A phenylalanine stands out from a helix of the target, a Crp/Fnr family transcriptional regulator from Pseudomonadota, amid a run of leucines and methionines. Against this surface lies a 65-residue minibinder with two helices.

Target: MPHWLNDTLAAQLKRDPWFGQVSPDFSRALLEMGTLRAMQPGEHLFFRGDAADGLYAVLTGAIRISGVTDAGKEAVLALVEPTTWFGEIAVFDRLPRTHDAVADGPTRVLHVPQQPLHERLLQHPDGWRELGVLMALKLRLSFINLEDMALLPAEARLVRRLLWLVAGMMRGASEGGCVLPISQSELGSMLSLSRQTTNQILMDLQQRGVLRLAYGRIEVLDRSGLEAAARLTPAELRILQRWGADEPQA

Starting binder: LRKLSDNEIAFFYDVKGYFERLVNFLRRAIEEDGMDTPDFRAVLAFVEEKQRQINEYKRIYVDSQ

In silico complex, binder last:
């Protein structure tokens, strides 16, 4: 096992929905090929157009993925949080990076270099299946986010994002509240909403007692009220209700 | 239909591009790299279906902007 891997990071990686289910041999290989990189706030991990240089995981901090709009403004497309693996599509197709990736605060990433990874995959082709699972998880999430953007009003999209953050962070947090370490600006950027629209929706939810706003964080006070505002379809509600459950009834 | 922001349009094209890259990779793997298996064909069919759905959403919600 690599020297940089401590018990905290090992537990964190095991909780990741993809990495925690990867075969022991492949997960060990990824960690052994990987190097830890510390990044300063605002430091670029890569620029749009760069040759792909491997697979990444965010271990602490965050990576902001962005492009540029026709008007020349930054378009924040994703905030990649701990722990999230990304950059897998270029391992498959070997095309250049399509976005800027920038540290959003002090950040540590694991870098698995492209060449050693490809050499490993040549010797152990089952690793392609493991990467295929990562890609499938990313595709499913991306399609859901695209549908939400196309079909839902801004309040419903914001509330749904909050629900998934709550569900991902804490079990049983509904009665004591859940404190999300996210700013209003960060939330608005993820949803492609203006600062004014984001604040107005959040202030309305606070007035209704659903959440409490504080600097750099959002506390969810009423999970049921949040669920009601999300406009979930019956199918989506069943999926959300199954955080911790296994089988749907046909 | 609501008006999409520039960021939302950029996100839409990002997702569309990701699916296009995956379709291109899978077709090449099947046709050129000897990975013509039932599993690869099934994944390609799934991704092509999603690509068609994305293109329909583009026509309805993005092209109307």
């Amino acid at each position: 096992m690599p020297h940089w891997l401590n018990d905290t990071l090992a537990a964190q990686l095991k909780r990741d929905p993809w990495f925690g289910q990867v075969s022991p041999d492949f997960s060990r290989a990824l960690l052994e090929m990987g190097t830890l990189r510390a990044m300063q706030p605002g430091e670029h991990l890569f620029f749009r157009g760069d040759a792909a240089d491997g697979l990444y995981a965010v271990l602490t901090g965050a990576i902001r993925i962005s492009g540029v709009t026709d008007a020349g403004k930054e378009a924040v497309l994703a905030l990649v949080e701990p722990t999230t693996w990304f950059g897998e599509i270029a391992v498959f197709d070997r095309l250049p990076r399509t976005h800027d990736a920038v540290a959003d605060g002090p950040t540590r990433v694991l870098h698995v270099p492209q060449q050693p990874l490809h050499e490993r995959l040549l010797q152990h082709p089952d690793g392609w299946r493991e990467l295929g699972v990562l890609m499938a998880l990313k595709l499913r999430l991306s399609f859901i986010n695209l549908e939400d953007m196309a079909l839902l009003p801004a309040e419903a999209r914001l509330v749904r994002r909050l629900l998934w953050l709550v569900a991902g962070m804490m079990r049983g947090a509904s009665e004591g509240g859940c404190v999300l370490p996210i700013s209003q600006s960060e939330l608005g950027s993820m949803l492609s909403l203006s600062r004014q629209t984001t604040n107005q929706i959040l202030m309305d939810l606070q007035q209704r007692g659903v959440l409490r706003l504080a600097y750099g964080r959002i506390e969810v006070l009423d999970r049921s009220g949040l669920e009601a505002a999300a406009r979930l379809t019956p199918a989506e509600l069943r999926i959300l209700q199954r955080w911790g459950a296994d089988e749907p009834q046909a | 239909l609501r008006k999409l922001s520039d960021n939302e349009i950029a996100f839409f094209y990002d997702v569309k591009g990701y699916f296009e890259r995956l379709v291109n990779f899978l077709r090449r793997a099947i046709e050129e790299d000897g990975m013509d298996t039932p599993d690869f064909r099934a994944v390609l069919a799934f991704v092509e279906e999603k690509q068609r759905q994305i293109n329909e959403y583009k026509r309805i919600y993005v092209d109307s902007q």

That phenylalanine is target F143. Nothing here is measured in a lab: structures and outcomes are all computed. Every substitution is made in the binder and judged against the working design, the best so far, which changes only when a variant outranks it.

## Design 1

Problem: Binder R21 forms a salt bridge with target D93, while F25 touches target F92 and Q53 target F143. What would you anticipate from R21V/F25G/Q53R?

Solution: A predicted decline, with no reliable placement of the binder. Removing a charge pair and an aromatic contact could explain it, though no substitution is isolated.

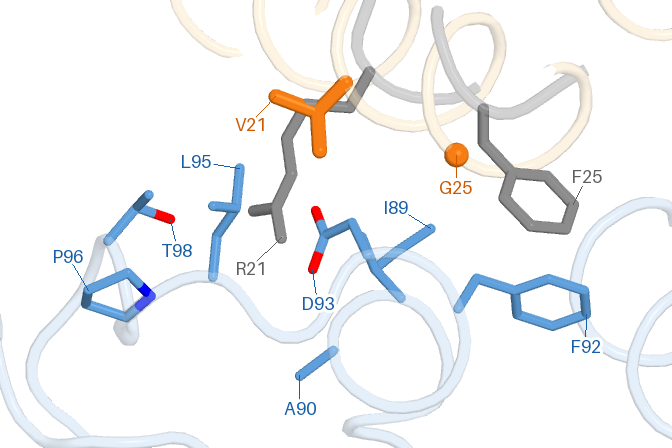
R21V/F25G near target I89, F92 and D93, with old side chains gray, new ones orange and target residues blue. Here and below, any dashes link polar atoms that lie close in one sampled model; the text counts only contacts that most of the models share.

## Design 2

Problem: Binder R2 hydrogen-bonds to the backbone of target M149, D6 touches target T69, and Y57 meets target F143, L146 and E147. Tell me plainly whether R2I/D6E/Y57R helps or harms predicted binding.

Solution: It harms, and the binding arrangement becomes uncertain. Arginine may be a poor replacement for a ring lying on largely nonpolar surface.

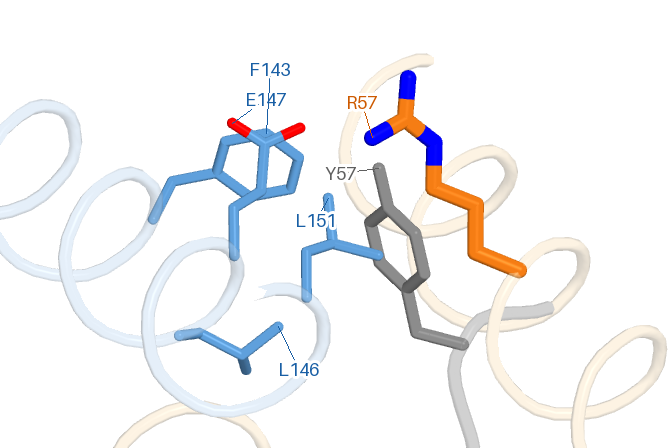
Y57R, overlaid on the earlier pose, near target F143, L146 and E147.

## Design 3

Problem: Binder D14 touches target L77 and hydrogen-bonds to target H99. Say whether D14H hurts or helps modelled binding.

Solution: It hurts. Histidine alone is responsible, but without a trustworthy pose the contacts cannot say why.

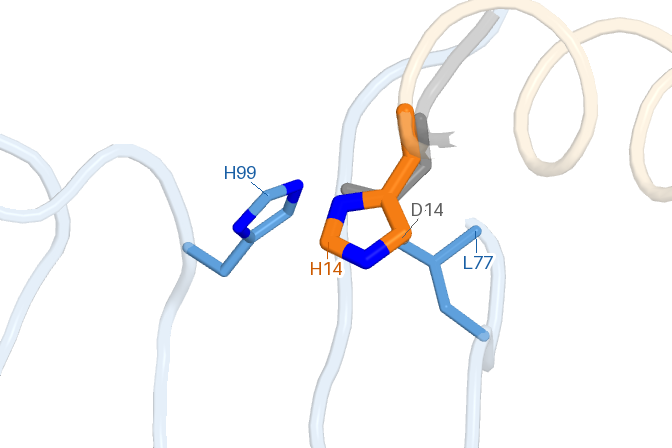
D14H beside target L77 and H99.

## Design 4

Problem: Binder K50 rests against target F143. Does K50G improve predicted binding, or is it a liability?

Solution: Neither; it is about neutral. Glycine makes no lasting contact, suggesting that the lysine contributes little. The working design keeps K50.

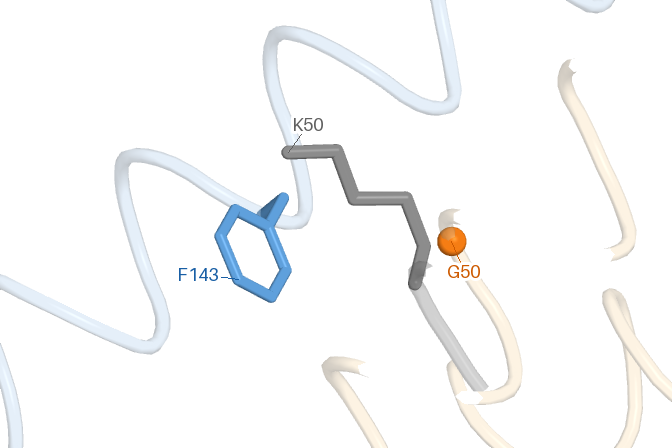
K50G beside target F143.

## Design 5

Problem: Binder F19 touches target L139. Could you check whether F19I gives the target a stronger partner?

Solution: Yes, a far stronger one in the prediction. I19 reaches both target L139 and F143, and binder L22 gains target F92. The smaller, branched side chain probably lets the helix seat better. F19I is carried forward.

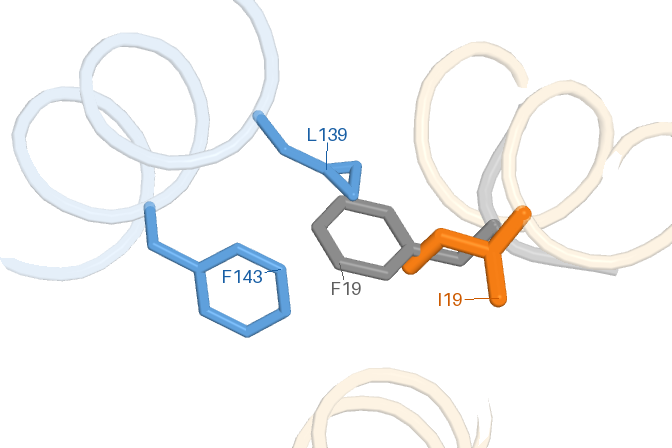
F19I beside target L139 and F143.

## Design 6

Problem: Binder D6 touches target T69, D14 meets target L77 and H99, and I19 spans target L139 and F143. Does D6L/D14L/I19L sacrifice binding strength?

Solution: Yes, predicted strength falls. L6 has no stable contact, and L14 keeps target L77 but loses the hydrogen bond to H99. L19 retains both partners, although its different branching might fit less well. The blame cannot be divided.

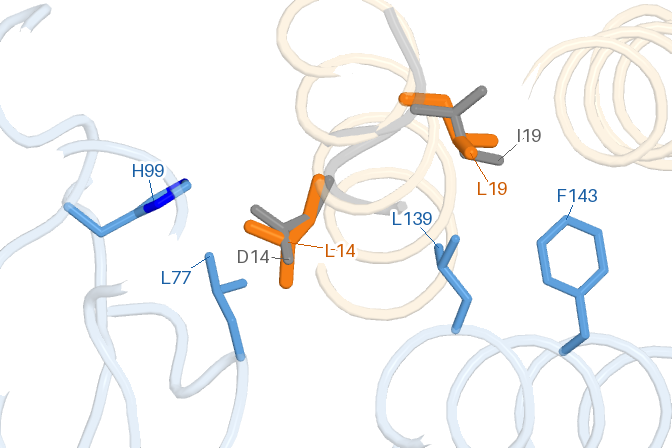
D14L/I19L among target L77, H99, L139 and F143.

## Design 7

Problem: Binder S5 hydrogen-bonds to target S192, A10 grazes target T69, A75 and L77, and L26 has no consistent partner. What would you anticipate from S5G/A10V/L26F?

Solution: A predicted improvement. V10 settles against those three strand residues and F26 reaches target F92, while G5 gives up the hydrogen bond. Added nonpolar contact plausibly outweighs that loss. All three enter the working design.

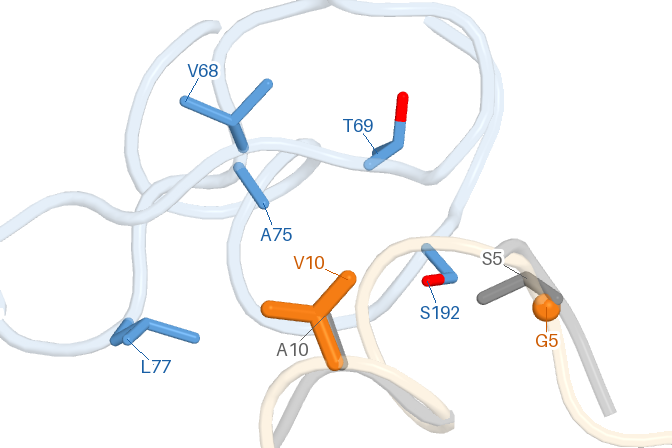
S5G/A10V near target T69, A75, L77 and S192.

## Design 8

Problem: Binder R2 bonds to the backbone of target M149, E8 pairs with target R157, and D14 bonds to target H99. Does R2M/E8P/D14P help or harm modelled binding?

Solution: It harms greatly. The binder shifts, all three interactions vanish, and M2 lands on target K138 and L141. Proline lacks a backbone hydrogen to donate, so two of them likely distort the first helix.

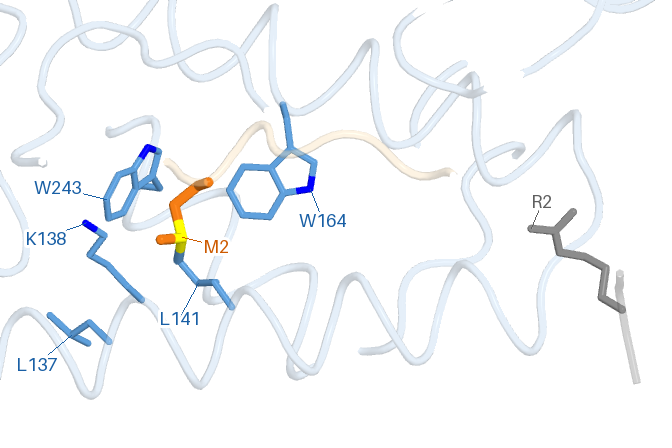
R2M near target K138 and L141, with the old binder overlaid on the new pose.

## Design 9

Problem: Binder R21 pairs with target D93, F46 touches target M135 and A136, and K50 lies on target L139 and F143. Say whether R21I/F46E/K50R hurts or helps predicted binding.

Solution: Neither, so the working design stands. I21 loses the salt bridge but touches target I89 and D93, E46 only brushes target A136, and R50 keeps the lysine's partners. The bridge seems dispensable in this combination.

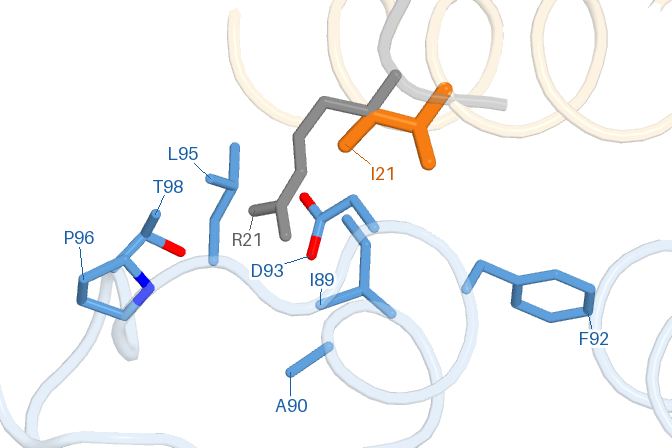
R21I near target I89, D93 and L95.

## Design 10

Problem: Binder F11 nestles among target L77, S142, N145, L146 and M149; F12 touches target L146, and K50 target L139 and F143. Does F11Y/F12L/K50Y improve binding, or is it a liability?

Solution: It is a predicted liability. Y11 trades contact with target S142 for a hydrogen bond to N145, while L12 and Y50 keep the same partners. These small changes do not explain the decline.

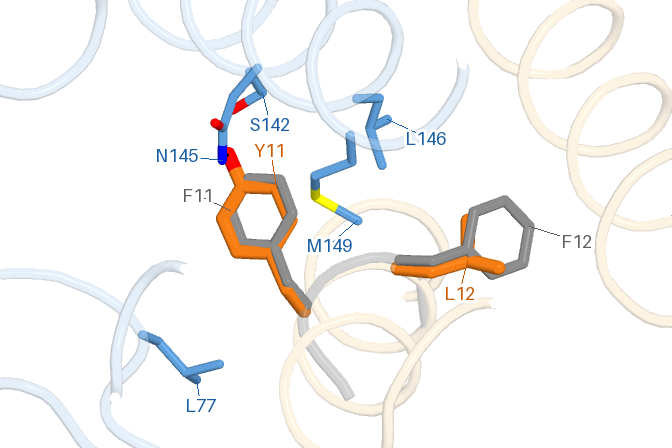
F11Y/F12L near target S142, N145, L146 and M149.

## Design 11

Problem: Binder V10 covers target T69, A75 and L77, while F11 and F12 share target L146. Would V10A/F11Y/F12V give the target a stronger partner than the working design?

Solution: No, a roughly equivalent one is predicted, and it is set aside. A10 keeps only target T69, V12 makes glancing contact, and Y11 again bonds to target N145. Tyrosine at 11 thus appears tolerable in some company.

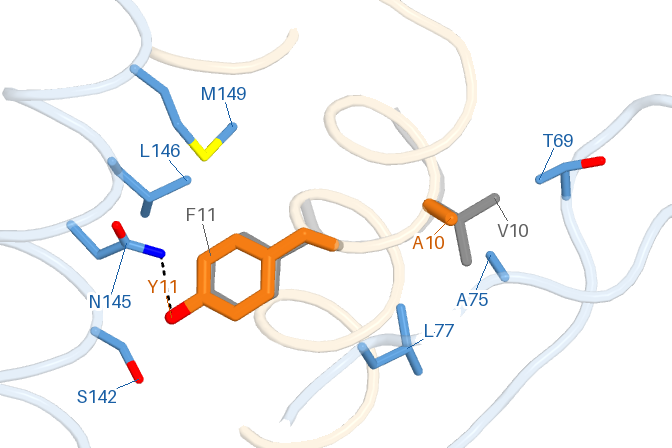
V10A/F11Y near target T69, A75, L77 and N145.

## Design 12

Problem: Binder D6 grazes target T69. Y18 hydrogen-bonds to target E88 amid I89, M135 and L139, and Y57 bonds to the backbone of target L146. Does D6A/Y18F/Y57K sacrifice binding strength?

Solution: Yes, the computed loss is large, and no dependable pose remains. Both tyrosine hydroxyls and one ring are gone, a likelier cause than trimming the peripheral D6, though neither tyrosine is tested alone.

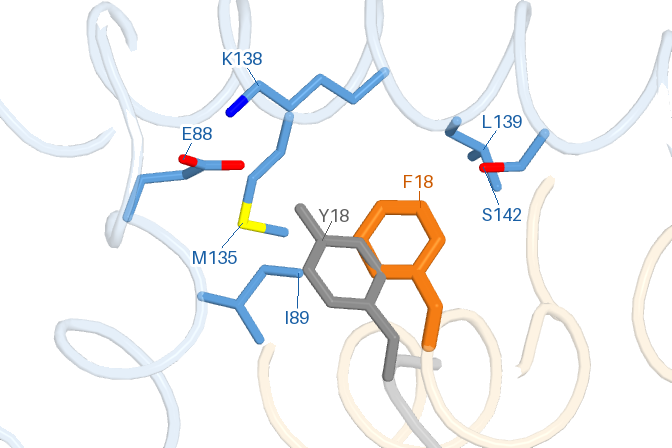
Y18F among target E88, I89, M135 and L139.

## Design 13

Problem: Binder D14 meets target L77 and H99, L22 touches target I89, F92 and M135, and K50 lies on target L139 and F143. What would you expect from D14M/L22M/K50Y?

Solution: Essentially no predicted change, so none is kept. Each replacement retains those neighbours. M14 lacks the hydrogen bond to target H99, suggesting that packing can stand in for it.

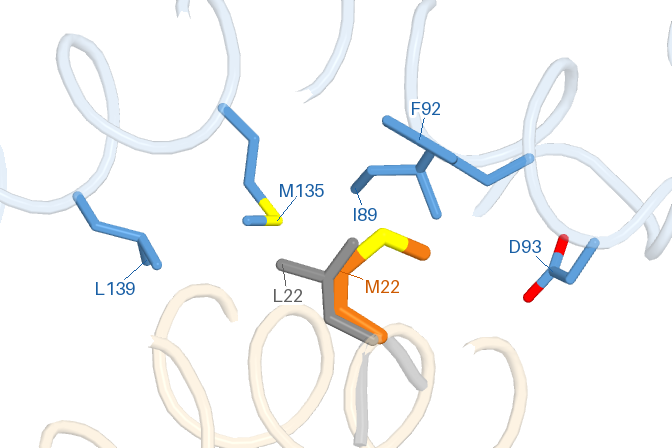
L22M among target I89, F92 and M135.

## Design 14

Problem: Binder L4 touches target M149, F46 target M135 and A136, and Y61 target A150 and L151. Tell me plainly whether L4V/F46T/Y61F helps or harms modelled binding.

Solution: It harms. V4 scarcely reaches its partner, T46 has no regular contact, and F61 moves to target L146 and M149. The shorter side chains probably cover too little nonpolar surface, but the cause is not isolated.

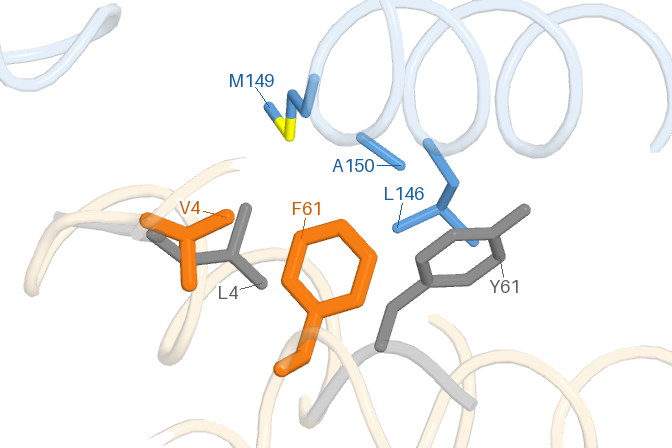
L4V/Y61F near target L146, M149 and A150, with the old binder overlaid on the new pose.

## Design 15

Problem: Binder V10 covers target T69, A75 and L77, D14 meets target L77 and H99, and V43 skims target M135. Say whether V10A/D14Y/V43M hurts or helps predicted binding.

Solution: It helps. Y14 lies across target I65, L77 and H99, and M43 reaches target W128 and R129. Their longer reach may outweigh the lost hydrogen bond at 14 and the fainter contacts of A10. All three are carried forward.

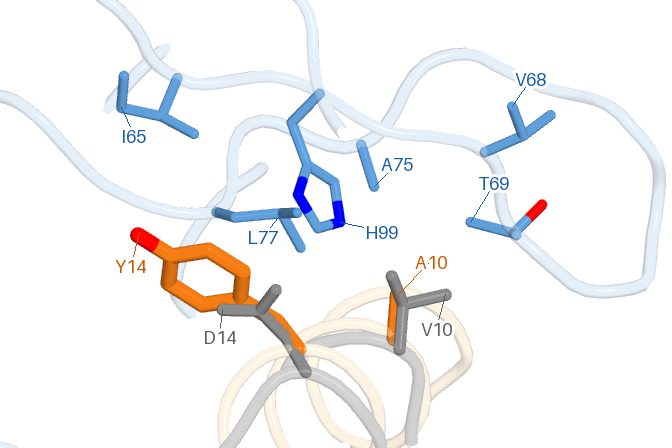
V10A/D14Y near target I65, T69, L77 and H99.

## Design 16

Problem: Binder R2 bonds to the backbone of target M149. R21 pairs with target D93 and bonds to the backbone of target L95 and P96, while F46 covers target M135, A136 and L139. Does R2D/R21I/F46L improve binding, or is it a liability?

Solution: It is a severe predicted liability. D2 disengages, I21 loses the polar links, and L46 keeps only target A136. Since R21I and a loss of F46 are tolerated in design 9, R2D is a suspect, though the background also differs.

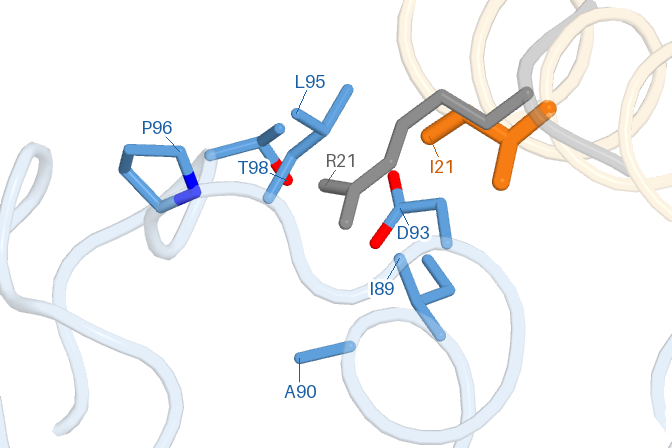
R21I near target D93, L95 and P96.

## Design 17

Problem: Binder F25 lies against target F92, D93 and W128. Could you check whether F25L gives the target a stronger partner?

Solution: No, a far weaker one is predicted. L25 touches target I89, F92 and D93 but misses W128. Leucine probably cannot span the two aromatic residues as a broad ring does.

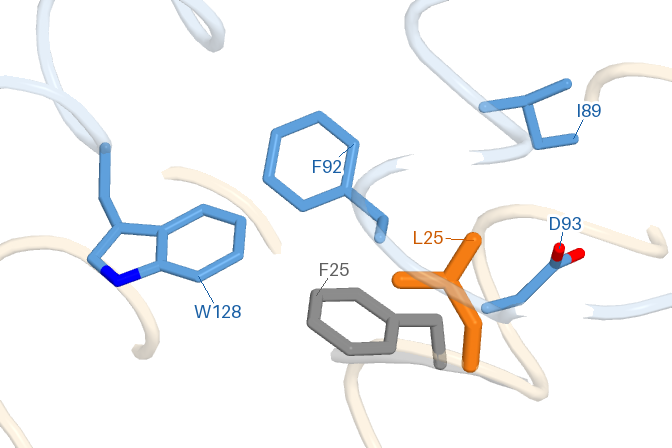
F25L among target I89, F92, D93 and W128.

## What the target wants

Design 15 is the overall best, ranking far above the start with a confidently predicted interface. It carries S5G/D14Y/F19I/L26F/V43M.

Final binder: LRKLGDNEIAFFYYVKGYIERLVNFFRRAIEEDGMDTPDFRAMLAFVEEKQRQINEYKRIYVDSQ

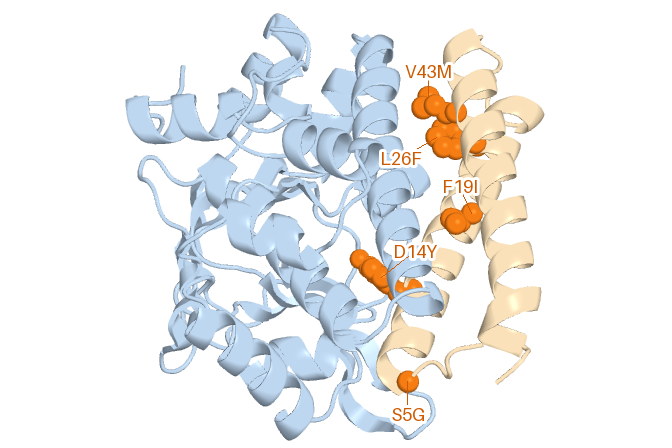
The final complex, with the target pale blue, the binder pale orange and side chains that differ from the start as orange spheres.

The predictions favor a closely fitted nonpolar face on the binder's first helix. Single substitutions give the clearest lessons: isoleucine over phenylalanine at 19, against target L139 and F143, but phenylalanine over leucine at 25, against target F92 and W128.

Grouped substitutions give more tentative support to binder Y14, F26 and M43 for wider packing, and to R2, E8, Y18 and Y57 for polar links to target M149, R157, E88 and L146, respectively. Binder position 50 appears permissive. The predictions disfavor histidine at 14, prolines in the first helix, and combinations that remove R2 or put a positive charge in place of Y57.